# A nanobody against 7,8-dihydroneopterin aldolase

The nanobody covers a mostly helical surface of 7,8-dihydroneopterin aldolase from the PVC group of bacteria, where arginines and lysines lie among hydrophobic side chains. Every structure and binding outcome here comes from a prediction, not an experiment.

Target sequence: MSSDRKTMDQIRLSRITLNTVIGVNPRERKTPQPVNVDLTLHLDLRAAGRRDRLRDTIDYAALVQRVRKVASKSHFRLLESLAEALAGLCLREKRVAAVDVTVEKPQALPGIGVAVTISRSR

Starting nanobody: QVQLQESGGGLVQAGGSLRLSCAASGSIDRIFYQGWYRQAPGKEREQVAGITVGGGTNYADSVKGRFTISRDNDTVYLQMNSLKPEDTAVYYCAAFAFVDDDSDDVALYWGQGTQVTVSS

Predicted starting complex, target first:
Amino acid sequence: MSSDRKTMDQIRLSRITLNTVIGVNPRERKTPQPVNVDLTLHLDLRAAGRRDRLRDTIDYAALVQRVRKVASKSHFRLLESLAEALAGLCLREKRVAAVDVTVEKPQALPGIGVAVTISRSR
Amino acid sequence: QVQLQESGGGLVQAGGSLRLSCAASGSIDRIFYQGWYRQAPGKEREQVAGITVGGGTNYADSVKGRFTISRDNDTVYLQMNSLKPEDTAVYYCAAFAFVDDDSDDVALYWGQGTQVTVSS
């Protein structure tokens, strides 16, 4: 019986600033632009809290480096597509039961940022 | 080391259908995202469809309602219906994967491509 995700512990990674080629406009296809990412990882943290061992939790510094690598190698057109790839990345971590991914394009329109949020689980 | 091999391309008349396959081999347990891309002569390579390990899918606007991406074990498919001459391109599959189990590095792997030609 899997646990209800809403009762699980969380690791939140906030304000991950990336540079990535994203968008449909011709200028956007050539030049990386800033994108902000928030990740909420749902998992059980009880063992890590009891034993104080890195192997009982997520190495979030390593995860952020992988997120930046995906962004640097991707040329997605839509925020939704980048969010899906990042969700897939997070769910490869065995301990992660679910992830909420928010991807924001802070300069999508003059004075207006646009963000998408998705939630994915095992 | 992930290897990707496309198949199923060919010549088809407008309005017809094709099903592309992308078989993955090697360290496939490290894959977290796969996609189909296409490149017409003189054009930039563009994403057509993508699928996550959890089954989430996304599509380019130009193919929504006509193309369907799916996954069965180590093979990702692209069902292409109601084909148009504008769909003529080399179709590539691609995968994002960890380089190894302990690496902070990820890589984007490509197949060799399969030609799709849609005649009027």

Residues are numbered sequentially along each chain, without an antibody numbering scheme. Each trial mutates the best design so far, called the parent sequence, and is compared with it.

## I31E/F32V

In the binder's CDR1, Ile31 grazes the target's Arg92, while Phe32 lies against Val70, Gly88, Leu89 and Arg92. What happens when they become glutamate and valine?

The pair is predicted to bind worse, and the model cannot place the nanobody with confidence. Valine may be too short to fill the ring's place, though either mutation could be responsible.

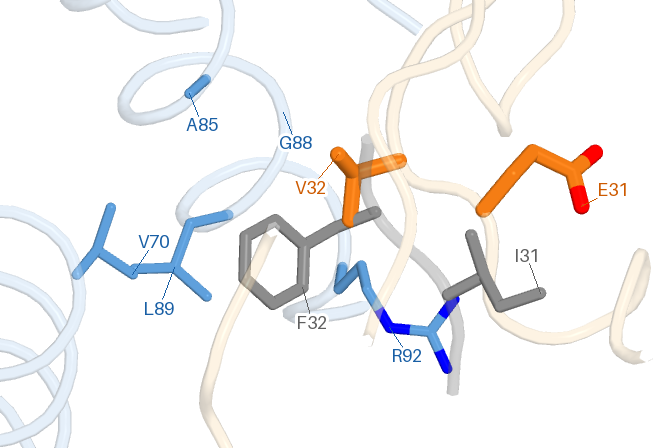
I31E/F32V near the target's Val70, Gly88, Leu89 and Arg92, with old side chains in gray, new ones in orange and target residues in blue. Only one of the repeated predictions is pictured each time, with dashes for its possible hydrogen bonds; some don't hold up in repeat predictions, and the text doesn't count them.

## R30L

Arg30, also in CDR1, only brushes the target's Arg92. Does replacing it with an uncharged leucine matter?

Predicted affinity stays about level. Leucine makes the same faint contact, so this position probably contributes little, and the parent sequence is kept.

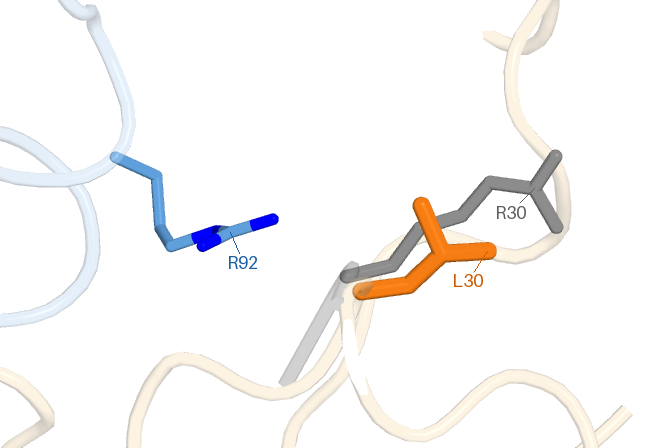
R30L beside the target's Arg92.

## L108P

The binder's Leu108, in CDR3, has a marginal contact with the target's Lys73. What does proline do here?

It is expected to hurt, and no reliable binding arrangement emerges. So light a contact hardly explains this, but proline restricts the backbone and may distort the loop.

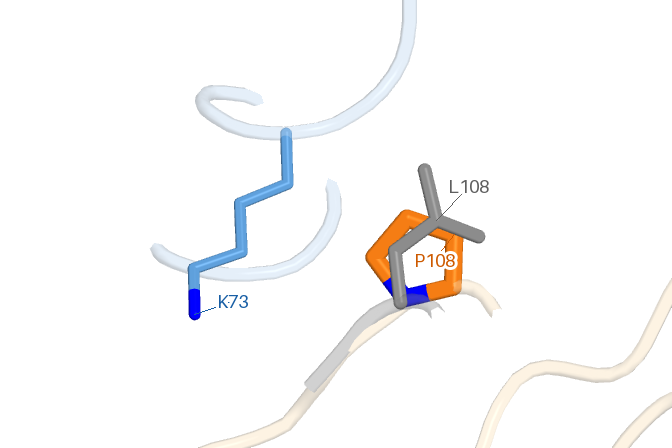
L108P beside the target's Lys73.

## F98L

Phe98 in CDR3 rests against the target's Arg66, Leu89 and Arg92. How does a smaller, nonaromatic leucine compare?

Leucine comes out ahead in the prediction, and F98L enters the parent sequence. It keeps both arginine contacts and gives up Leu89. The binder's Asp101 gains a backbone hydrogen bond to Arg66 and a salt bridge with Arg92, and its Val106 gains a backbone hydrogen bond to Lys73. Removing the ring may let the loop settle more favorably.

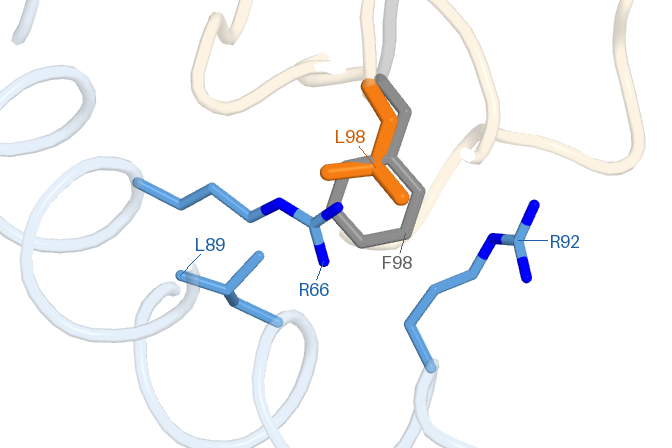
F98L among the target's Arg66, Leu89 and Arg92.

## Y33R/D105H

The binder's Tyr33 covers the target's Phe76, Glu84 and Ala85, and its Asp105 forms a salt bridge with Lys69. What follows from putting arginine and histidine in their places?

Predicted affinity decreases. Arg33 pairs with Glu84 but sits near the target's positively charged Arg120, while His105 leans on Lys73 and the Lys69 bridge is gone. The nanobody shifts, gaining some contacts but losing others, including the backbone hydrogen bond from its Asp29 to Arg92. Charge repulsion and the missing bridge are both plausible causes.

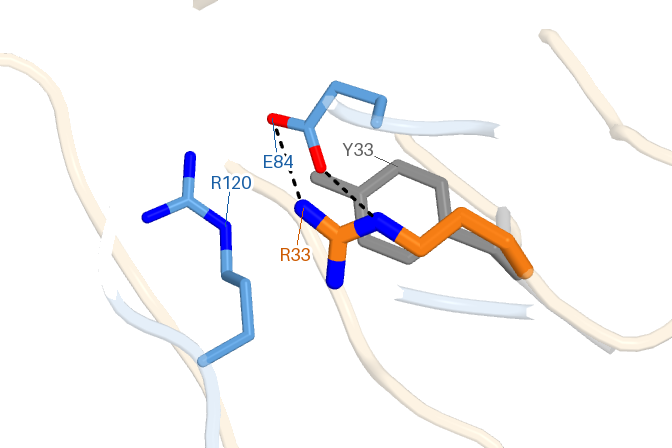
Y33R near the target's Glu84 and Arg120, with the old binder laid onto the new pose.

## N58H

Asn58 in CDR2 hydrogen-bonds to the target's Ser81 and also touches Glu84. Can histidine do the same job?

The prediction shows essentially no difference. Histidine reproduces these contacts, suggesting that either polar side chain suits the site. The parent sequence retains asparagine.

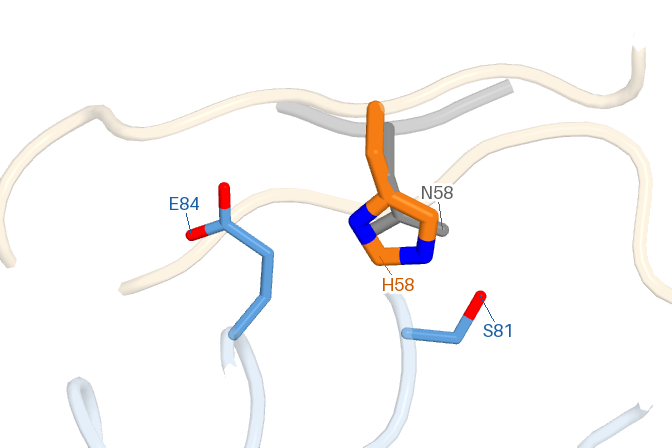
N58H beside the target's Ser81 and Glu84.

## V106F

Val106 in CDR3 nestles against the target's Arg66, Lys69 and Val70, with its backbone bonded to Lys73. What is the effect of enlarging it to phenylalanine?

The variant is predicted to bind far worse, with no trustworthy placement on the target. The ring is probably too bulky for a spot so close to the helix.

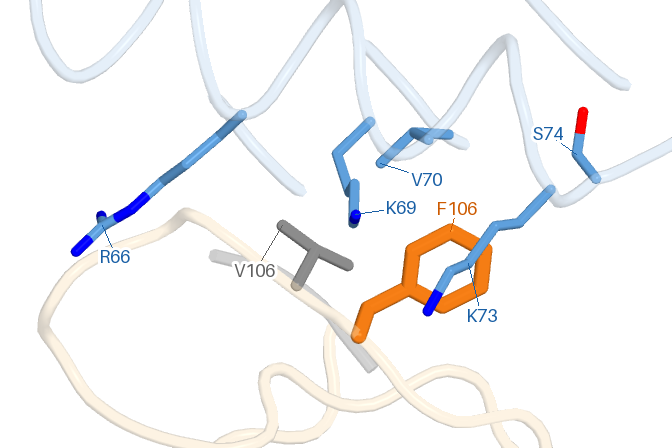
V106F alongside the target's Arg66, Lys69, Val70, Lys73 and Ser74.

## D102S

Asp102 in CDR3 just reaches the target's Arg66. What if serine takes its place and removes the charge?

This is expected neither to help nor to hurt, and it is not carried forward. Serine stays similarly peripheral, so the charge seems dispensable. A salt bridge appears between the binder's Glu44 and the target's Arg77, without an evident net benefit.

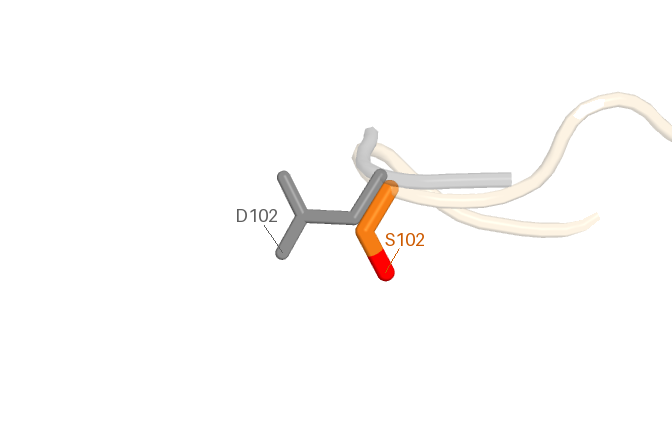
D102S, with no target residue close enough to be drawn.

## F96E/L108V

Phe96 in CDR3 spans the target's Val70, Lys73, Ser74 and Phe76, whereas Leu108 only skims Lys73. How do glutamate and valine fare in these positions?

They fall far behind in the prediction, which leaves the nanobody's position uncertain. A charge replacing a well-surrounded ring is the likelier cause, although the two mutations are not tested separately.

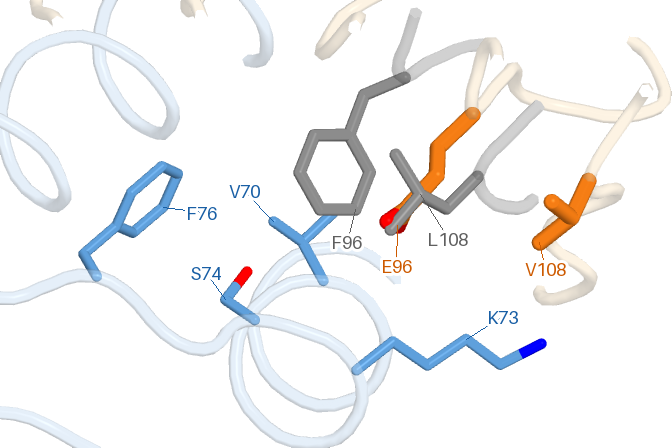
F96E/L108V near the target's Val70, Lys73, Ser74 and Phe76.

## F32I/F96G

The binder's Phe32 and Phe96 flank the target's Val70, the first extending to Gly88, Leu89 and Arg92, the second to Lys73, Ser74 and Phe76. What comes of changing them to isoleucine and glycine?

Predicted affinity decreases sharply, and the model finds no convincing complex. Losing both rings probably strips away much of the hydrophobic contact, but each one's share is unknown.

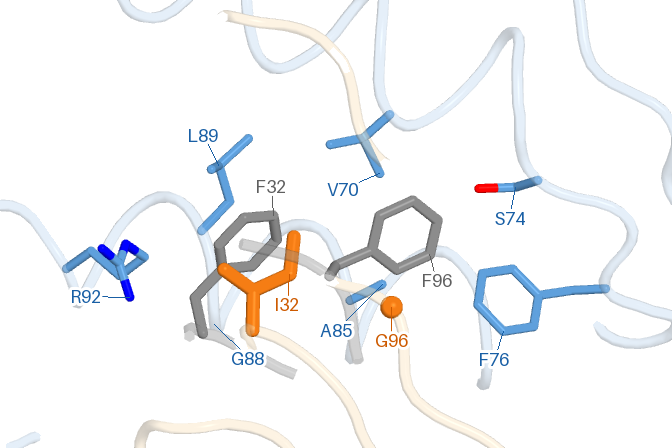
F32I/F96G near the target's Val70, Phe76, Gly88, Leu89 and Arg92.

## G54V

Gly54 in CDR2 makes only glancing contact with the target's Ser121. What does adding a valine side chain do?

It is expected to help greatly, and G54V joins F98L in the parent sequence. Valine reaches the target's Leu91 and Arg122, probably burying surface that glycine leaves exposed. This appears to outweigh two losses: the binder's Gln47 no longer hydrogen-bonds to Ser81, and its Phe96 leaves Phe76.

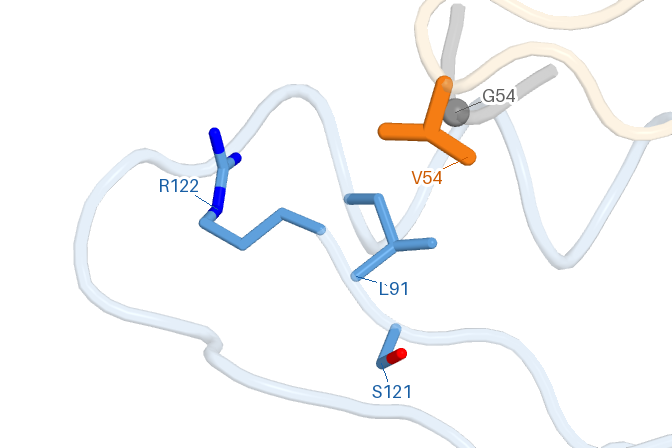
G54V beside the target's Leu91, Ser121 and Arg122.

## D104E/V106S

In CDR3, Asp104 touches the target's Ala62 and Gln65, and Val106 sits against Arg66, Lys69 and Val70. How does the design respond to glutamate at 104 and serine at 106?

It is predicted to bind much worse. Glu104 touches only Gln65, and Ser106 keeps just faint contact with Lys69, Val70 and Lys73. The binder's Phe96 regains Phe76, but its Asp105 loses the bridge to Lys69. Small, polar serine probably cannot replace valine's hydrophobic fit, though this trial does not isolate it.

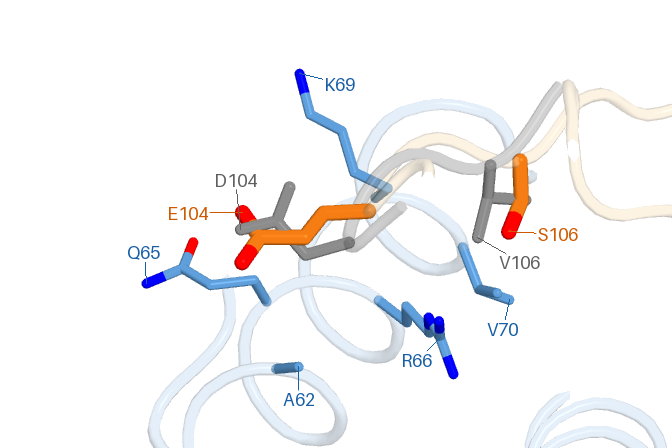
D104E/V106S along the target's Ala62, Gln65, Arg66, Lys69 and Val70.

## S103G

Ser103 in CDR3 makes a backbone hydrogen bond to the target's Arg66. Does switching to glycine change anything?

Predicted binding is roughly unchanged, and the parent sequence keeps serine. Glycine has no persistent contact with the target, which suggests that this hydrogen bond is worth little.

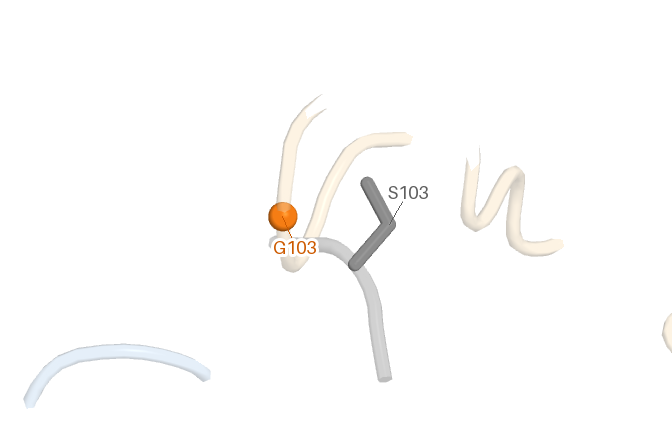
S103G, with no target residue near enough to be drawn.

## Y59A

Tyr59 in CDR2 lightly touches the target's Leu78. What happens when it is trimmed to alanine?

Alanine comes out behind in the prediction. It makes no lasting target contact, and the binder's Glu44 loses a salt bridge with the target's Arg29. Tyrosine's own contact explains little, so the ring may instead support the nanobody's local structure.

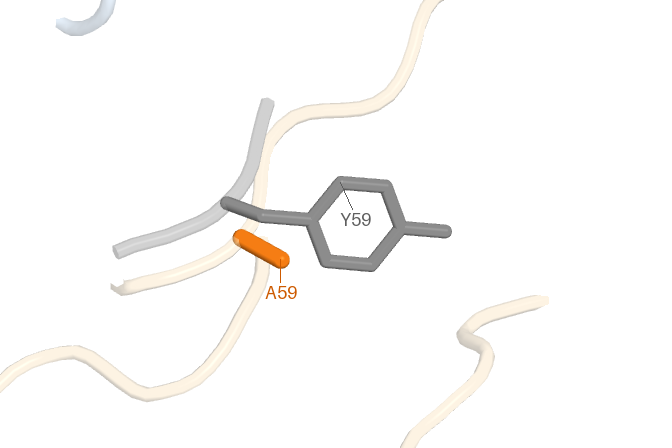
Y59A, with no target residue close enough to be shown.

## L98I

The binder's Leu98 lies against the target's Arg66 and Arg92. How does its isomer, isoleucine, compare?

The two are about even in the prediction, so leucine stays. Isoleucine adds a contact with Leu89, which phenylalanine also makes. A medium-sized aliphatic side chain thus seems to matter more than reaching Leu89.

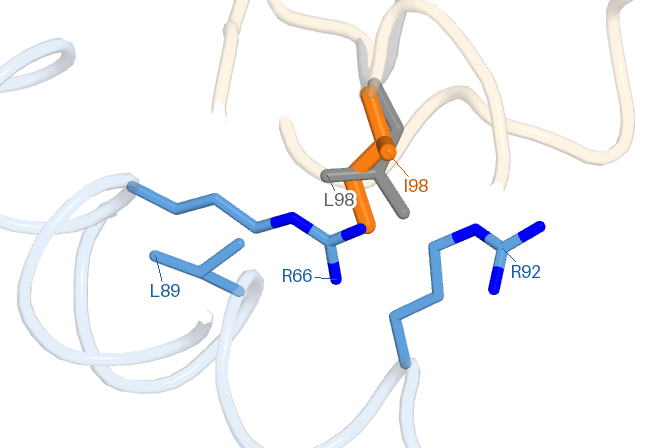
L98I among the target's Arg66, Leu89 and Arg92.

## T52N/D104E

Thr52 in CDR2 rests on the target's Glu84 and Gly88, and Asp104 in CDR3 meets Ala62 and Gln65. What results from asparagine at 52 together with glutamate at 104?

Predicted affinity increases, and both mutations are carried forward. Asn52 hydrogen-bonds to the side chain and backbone of Glu84 while still touching Gly88. The binder's Val53 gains contacts with Gly88 and Leu91, and its Val54 with Ser121. Glu104 keeps aspartate's partners, so a better-seated CDR2 is the likelier explanation, though neither mutation is tested alone.

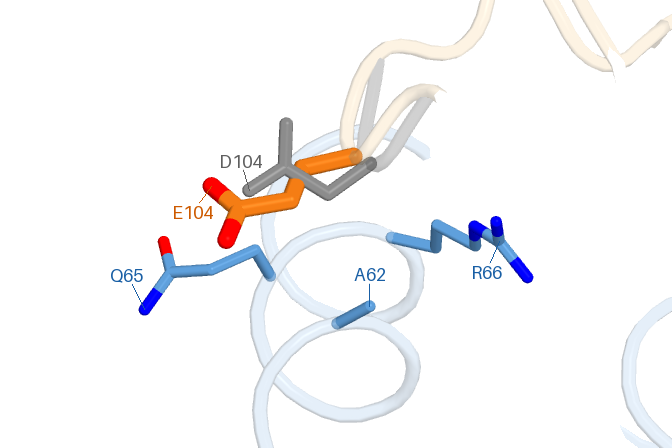
D104E beside the target's Ala62, Gln65 and Arg66.

## T52N/G54V/F98L/D104E

The best design overall carries these four mutations. It is predicted to bind far better than the starting nanobody, and its interface is modelled with confidence.

Final nanobody: QVQLQESGGGLVQAGGSLRLSCAASGSIDRIFYQGWYRQAPGKEREQVAGINVVGGTNYADSVKGRFTISRDNDTVYLQMNSLKPEDTAVYYCAAFALVDDDSEDVALYWGQGTQVTVSS

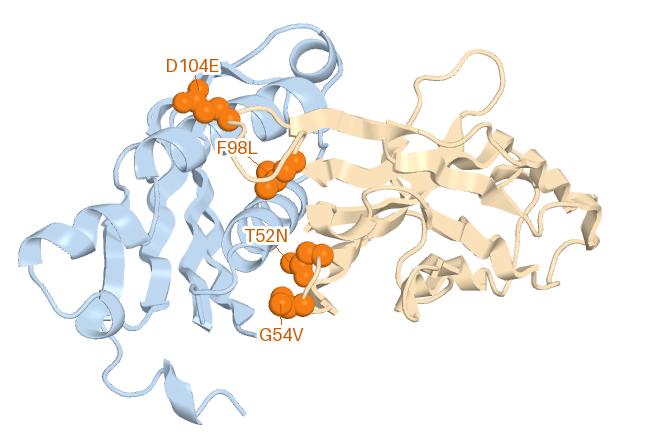
The final complex, with the target in pale blue, the binder in pale orange and side chains that differ from the start as orange spheres.

## What this target wants from a binder

The predictions favor hydrophobic side chains of the right size around the target's Val70: a compact valine at binder position 106 and, judging from paired mutations, phenylalanines at 32 and 96. Position 98 does best with leucine or isoleucine against Arg66 and Arg92, and valine at 54 covers Leu91 and Arg122.

Around these, the favored design has polar partners: asparagine at 52 for the target's Glu84, asparagine or histidine at 58 for Ser81, and aspartates at 29 and 101 for Arg92 and at 105 for Lys69. It also keeps tyrosines at 33 and 59. Binder positions 30, 102 and 103 tolerate the substitutions tried.

The predictions argue against phenylalanine at 106, proline at 108 and alanine at 59. Less certainly, because these mutations come in pairs, they also disfavor serine at 106, removing the rings at 32 and 96, and placing a positive charge at 33 near the target's Arg120.